# Fitting a nanobody to a DUF1499 protein

The starting design is a nanobody that rests its CDR1 and CDR3 loops across the strands and adjoining loops of its target, a DUF1499 domain-containing protein from Acetobacteraceae.

Target sequence: MLARRDVLRRGMPVLVALGGGIGLGACRAQPIYQSTGAQFPGRGNLAEREAQIRRAAASQGGWHLQSIRPGLLRGTNTWRSHQMTVDIAFDVRGFSITYVNSVNLDYSGGQIHSAYNDRVRALESAILRGA

Starting nanobody: QVQLVESGGALVQPGGSLRLSCAASGFTFRFFNMRWYRQAPGKEREWVAGIRGGDGSTSYEDSVKGRFTISRDDARNTVYLQMNSLKPEDTAVYYCAAASAGYDLSSDDPLYWGQGTQVTVSS

In silico complex, binder last:
Amino acid sequence: MLARRDVLRRGMPVLVALGGGIGLGACRAQPIYQSTGAQFPGRGNLAEREAQIRRAAASQGGWHLQSIRPGLLRGTNTWRSHQMTVDIAFDVRGFSITYVNSVNLDYSGGQIHSAYNDRVRALESAILRGA
Amino acid sequence: QVQLVESGGALVQPGGSLRLSCAASGFTFRFFNMRWYRQAPGKEREWVAGIRGGDGSTSYEDSVKGRFTISRDDARNTVYLQMNSLKPEDTAVYYCAAASAGYDLSSDDPLYWGQGTQVTVSS
């Protein structure tokens, strides 16, 4: 008697309560990380700060740094089919690392693949360590 | 947390003047290029002016040159837009934006946006 349309409405496509695909996307897609400013330890002039940044980038591998002007480096890191480009602005006191461009990192709506964020955080930490 | 907060929008008569302010927080302001955009009803958002971090060089959209002046105060983390000789076609929501130091002053997408302030030029 109740083989009616009410049963058909309950047979609507089940919204997957297990949003596994979205969950996996969330693990890889993250809010983009910007290093919005950090302070160098110790003292140094501008040339010493650039050298510190270049050594840190060399320690992380894959970075090519181009001087755009005094106090501004553009870094590109390429691996497999991925590429990231950042601006590293700096003075004697501090630096920032900000997004410029990417290839195959799924940049959209302020989200990006975690591999981008990992590399920015690693570079930031390496600069701060001075090693 | 990055914030850009515009203020100073008002109703003004043609020929009048306004000064917009944008207070910035959550990032090292001196490293960022700052920009003003506007969006008139039914139109696309358009770039108005930009000012570089560091040397403070400026650039303007052609229709506002000579009438608008962008400036920044790095000690107060604030960017300004002085608008003189206002016209009805300047009516729009004005947005402050922050862009990477390596961008030019007009192209590429800004990294951060403000919420906007309404400017209305009407008799």

Numbering runs sequentially along each chain, without an antibody scheme. All structures and outcomes here are computed predictions, unverified by experiment.

In CDR1, F27 and T28 meet target T36, R30 forms a salt bridge with target D91, and F31 covers target A89–D91 and G94–S96. In CDR3, residues 100–103 hydrogen-bond to the target's strands, and L111 leans on target T98.

Each trial alters the baseline, the best design so far. Changes carry forward only when the trial improves on it.

## Around the target's T36 loop

Problem 1: What do F27→T and Y112→W do together?

Solution: They are predicted to boost binding, and both enter the baseline. T27 loses most of the contact with target T36, but W112 in CDR3 settles against target Q34 and T36, which tyrosine only grazes. The larger ring plausibly outweighs the loss.

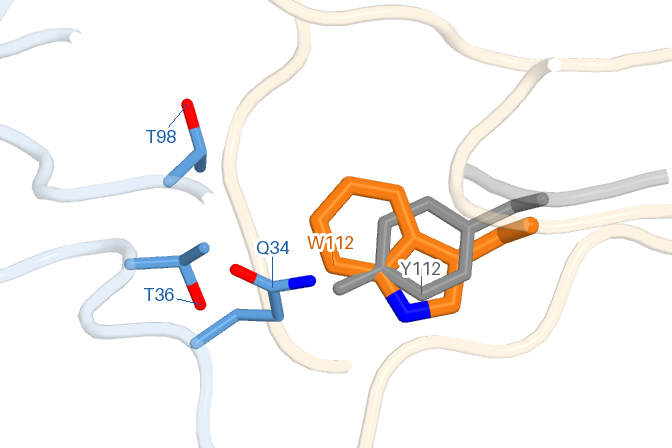
Y112→W beside target Q34, T36 and T98, with the old side chain gray, the new one orange and target residues blue. Throughout, dashed lines are the polar contacts of just the one model drawn; only those that persist from model to model count as bonds in the text.

Problem 2: What follows from T27→F with N33→I?

Solution: Predicted affinity is higher, and this becomes the baseline. F27 again lies against target T36, while binder F32 trades target T36 for S96. I33 has no lasting target contact, so any contribution is probably indirect and cannot be separated from that of F27.

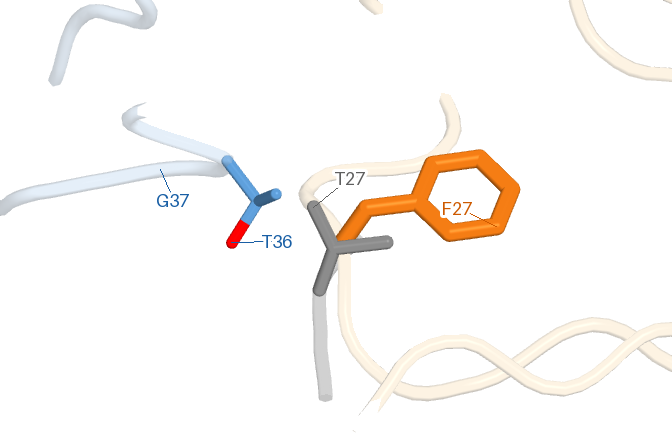
T27→F beside target T36 and G37.

Problem 3: How do L111→G and W112→F fare?

Solution: They are predicted to diminish binding sharply. Lacking a side chain, G111 gives up target T98 and only brushes V7 and L8. F112 keeps target Q34 but exchanges T36 for L8. This end of CDR3 appears to need bulk.

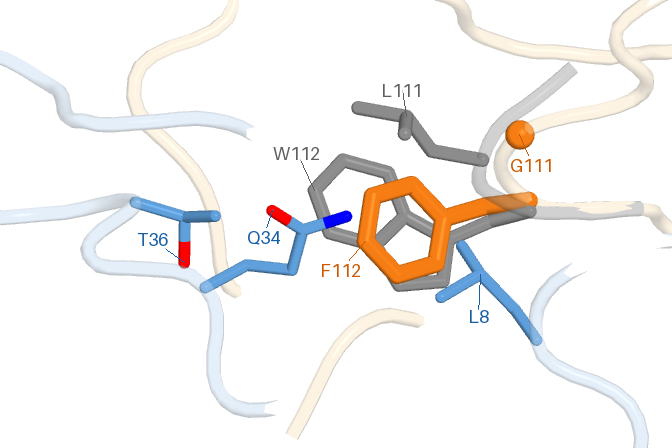
L111→G and W112→F near target L8, Q34 and T36, with the old binder overlaid on the new pose.

Problem 4: What happens with F27→Q and G102→P?

Solution: Predicted affinity is far lower, and no reliable binding arrangement emerges. In the baseline, F27 touches target T36 and the G102 backbone hydrogen-bonds to target R74 and D87. Proline restricts the backbone and lacks an amide hydrogen, so it may disrupt those bonds, though losing F27 could also matter.

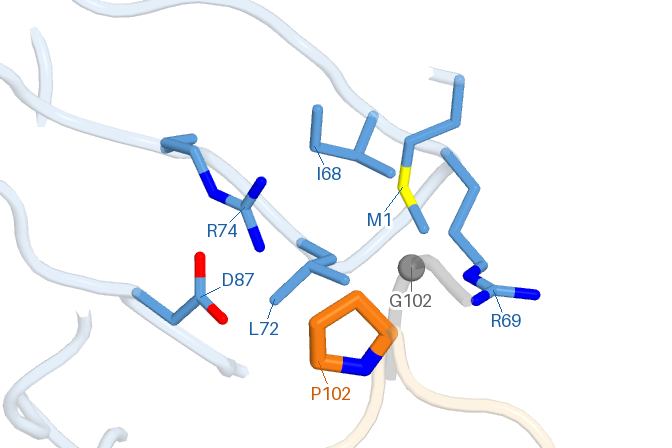
G102→P with target R69, L72, R74 and D87.

## CDR3 and the target's strands

Problem 5: Does S100→T make a difference?

Solution: Predicted affinity is essentially unchanged, so S100 stays. Both side chains offer a hydroxyl that bonds to target D87 and T98, and the extra methyl group seems merely tolerated.

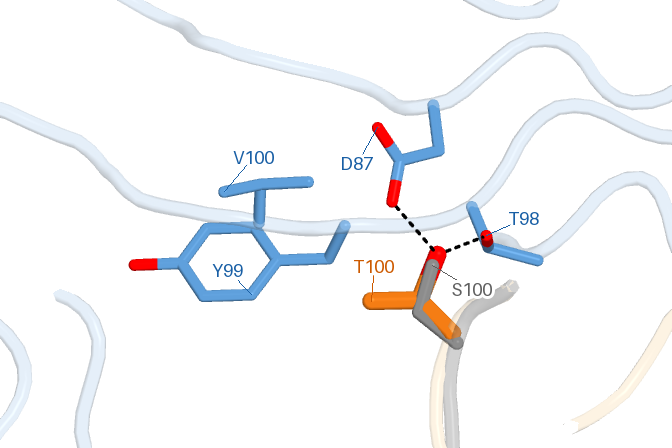
S100→T beside target D87, T98, Y99 and V100.

Problem 6: What if F27→Q accompanies A101→E?

Solution: The pair is predicted to diminish binding. E101 keeps its backbone bond to target R69 and adds a salt bridge, but Q27 scarcely reaches target T36. The new charge pair may not repay the lost aromatic packing.

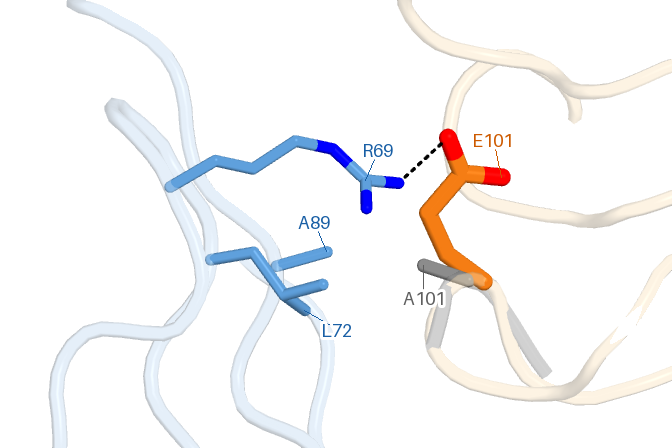
A101→E beside target R69, L72 and A89.

Problem 7: How does the design respond to F32→Y and A101→Q?

Solution: Its predicted affinity is lower. Y32 leaves target S96 and bonds to the target T36 backbone, while binder T28 loses a bond to that backbone. Q101 adds contact with target A89. One hydrogen bond may simply be displacing another.

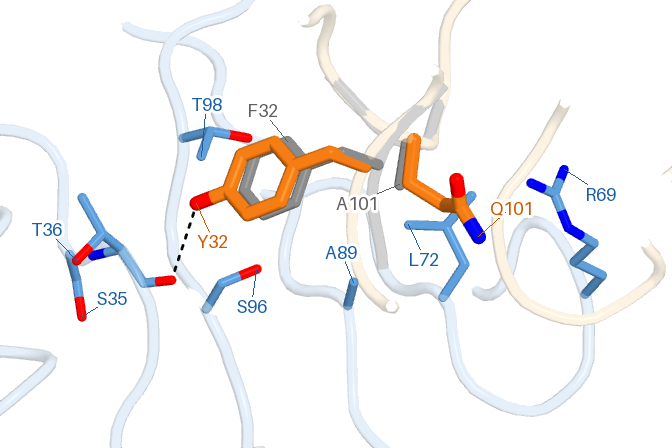
F32→Y and A101→Q with target T36, R69, A89, S96 and T98.

Problem 8: And F32→Y with A101→T?

Solution: This is also predicted to diminish binding. T101 adds a bond to target R69, but Y32 only skims target S96 and T98, and binder S100 loses its bond to T98. Tyrosine, shared with the previous trial, is a suspect, though neither trial isolates it.

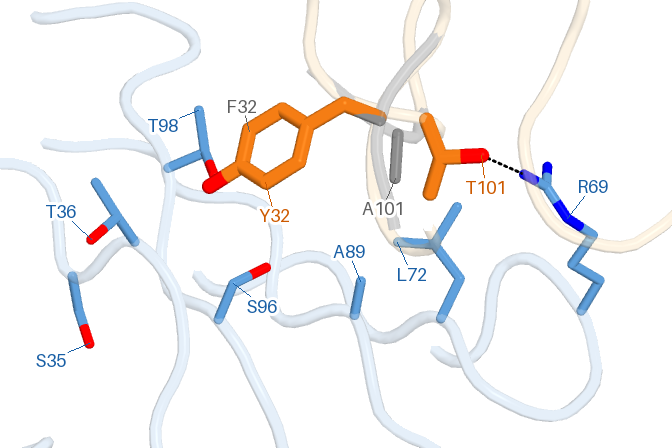
F32→Y and A101→T near target R69, S96 and T98, with the old binder overlaid on the new pose.

## The CDR1 contact surface

Problem 9: What comes of T28→H and W112→Q?

Solution: Predicted affinity is lower. The binder shifts, and H28 gains bonds to the backbone of target G37 and A38, while Q112 loses touch with target Q34 and T36. Removing the large ring may cost more than histidine supplies.

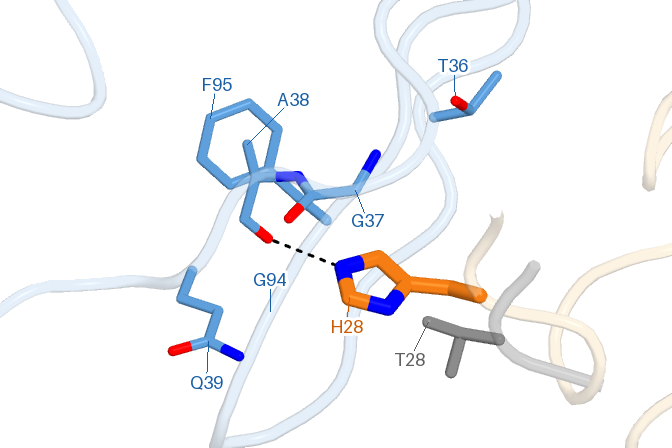
T28→H beside target T36, G37 and A38.

Problem 10: What does F31→Y do alone?

Solution: It is predicted to diminish binding. Y31 covers the same patch and adds hydrogen bonds to target D91 and the backbone of G94 and F95. Those bonds may not compensate for stripping water from the hydroxyl.

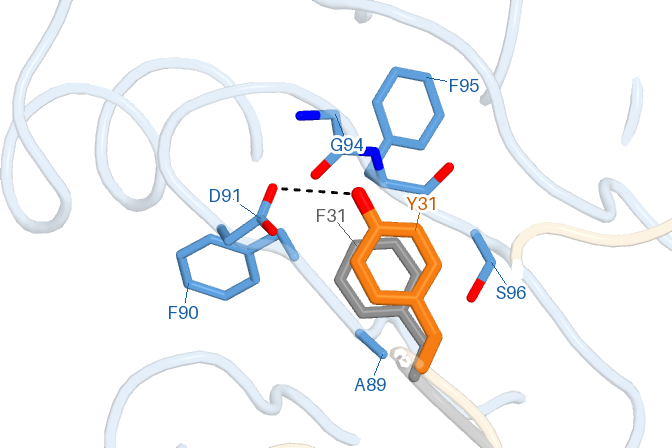
F31→Y among target A89–D91 and G94–S96.

Problem 11: What about F31→E?

Solution: Predicted affinity is much lower, and the binder cannot be placed with confidence. Glutamate removes the ring and would bring a negative charge near target D91, probably a poor match for a patch that suits a nonpolar group.

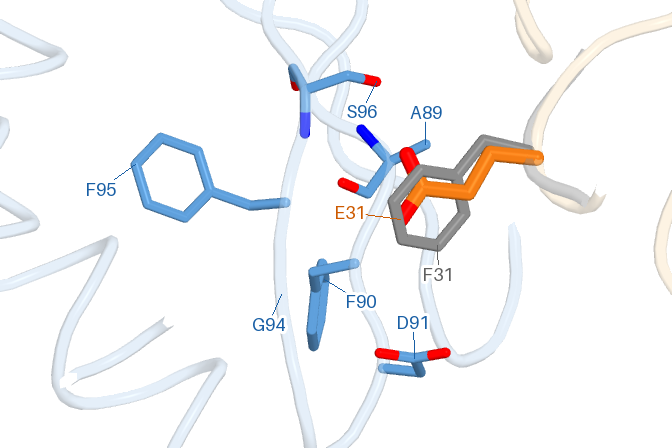
F31→E overlaid on the earlier pose, among target A89–D91 and G94–S96.

Problem 12: Where do R30→F and Y103→W lead?

Solution: They are predicted to diminish binding greatly, leaving the pose uncertain. F30 cannot form arginine's salt bridge with target D91, and W103 lacks the hydroxyl that likely bonds to the target Y99 backbone. Either change could be responsible.

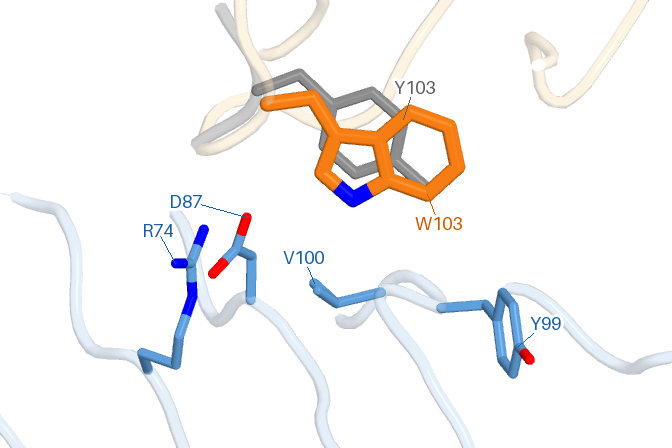
Y103→W with target R74, D87, Y99 and V100.

## Across the three binding loops

Problem 13: What is the effect of R52→H with L111→W?

Solution: Predicted affinity is far lower. H52 in CDR2 removes a positive charge near target R69, but W111 moves from target T98 to Q34 and Y99. Binder S100 and G102 lose their bonds to target D87 and R74, respectively, suggesting that the bulky ring displaces CDR3.

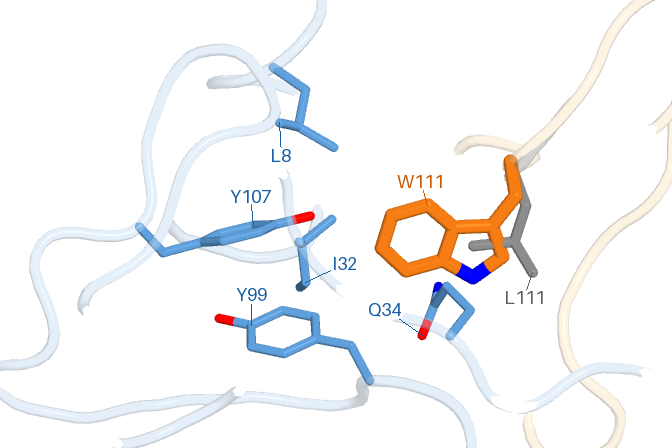
L111→W near target Q34 and Y99, with the old binder overlaid on the new pose.

Problem 14: How do S57→E and W112→Y compare with the baseline?

Solution: They are predicted to diminish binding. Neither residue at CDR2 position 57 steadily touches the target, while Y112 only grazes target Q34 and T36. The smaller ring is the likelier cause, consistent with trial 1.

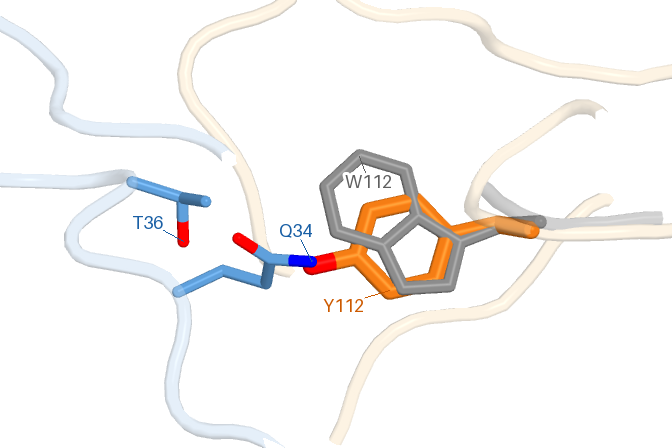
W112→Y beside target Q34 and T36.

Problem 15: What if F31→Y comes with Y103→E?

Solution: Predicted affinity is about level, and the baseline stands. Y31 bonds as in trial 10, while E103 gives up target Y99 and V100 and sits near the similarly charged target D87. Since Y31 alone lowers predicted affinity, E103 seems to compensate, which these contacts do not explain.

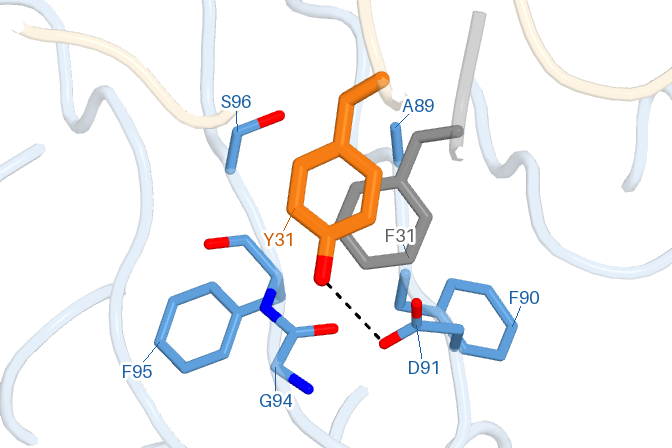
F31→Y with target A89–D91 and G94–S96.

Problem 16: What do S100→N and G102→N bring?

Solution: The pair is predicted to diminish binding severely. N100 still bonds to target T98 but loses D87, and N102 abandons target R74 and D87 for I68 and L72. Binder Y103 also loses its contacts. The larger side chains probably reshape this closely fitted loop.

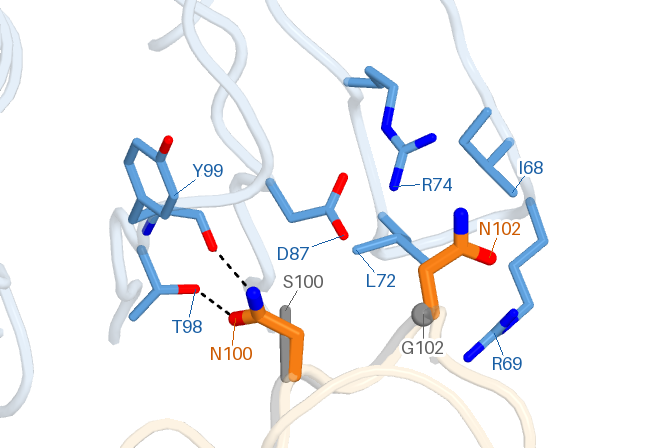
S100→N and G102→N near target I68, L72, R74, D87 and T98, with the old binder overlaid on the new pose.

Problem 17: How does A99→G fare?

Solution: It is predicted to boost binding and joins the baseline. Neither residue has a lasting target contact, so the explanation is uncertain. Glycine's flexible backbone may let the neighboring CDR3 residues sit more comfortably.

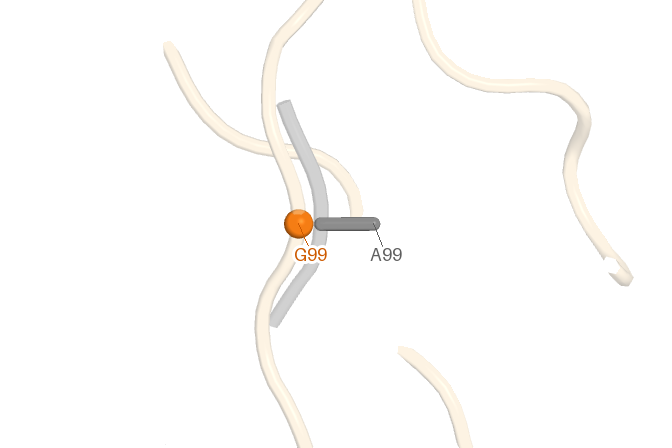
A99→G, with no target residue near enough to draw.

Problem 18: What results from F31→L and S100→D?

Solution: Predicted affinity is lower. L31 no longer reaches target G94, and D100 replaces a hydrogen bond to target D87 with a likely repulsion. The binder shifts, and its Y103 loses the bond to target Y99. Both changes may contribute.

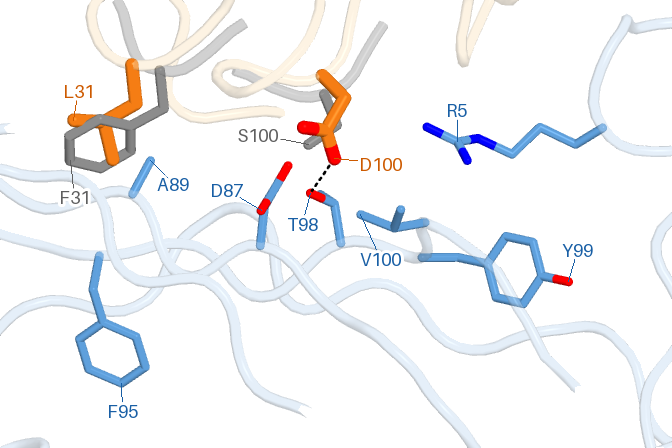
F31→L and S100→D with target D87, A89, F95 and T98.

## The whole interface

The best design comes from trial 17. It carries N33→I, A99→G and Y112→W, and its predicted affinity is far higher than that of the starting design, with a confidently modelled interface.

Final nanobody: QVQLVESGGALVQPGGSLRLSCAASGFTFRFFIMRWYRQAPGKEREWVAGIRGGDGSTSYEDSVKGRFTISRDDARNTVYLQMNSLKPEDTAVYYCAAGSAGYDLSSDDPLWWGQGTQVTVSS

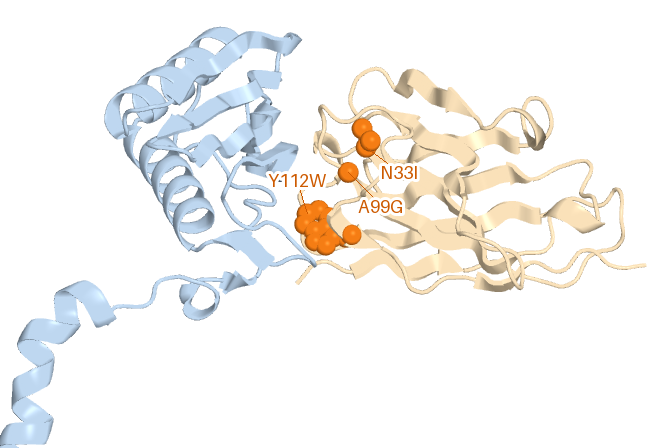
The final complex, with the target pale blue, the binder pale orange and side chains that differ from the start as orange spheres.

In CDR1, the predictions favor phenylalanine at binder position 31, covering target A89–D91, G94 and F95. Evidence from paired changes also supports F27 against target T36, F32 against target S96 and T98, and a positive R30 opposite target D91.

In CDR3, they favor a compact stretch: glycine at 99, serine or threonine at 100 for target D87 and T98, and probably A101 and G102, whose backbones engage target R69, R74 and D87. Further along, the preferred combination is a medium-sized nonpolar L111 on target T98 and a broad W112 ring on target Q34 and T36. Binder position 103 appears more forgiving, at least of glutamate alongside Y31.

The predictions argue against polar groups at binder position 31, and more tentatively against acid at 100, larger residues at 102 and either extreme of size at 111. They give little reason to trade existing packing for extra hydrogen bonds or salt bridges.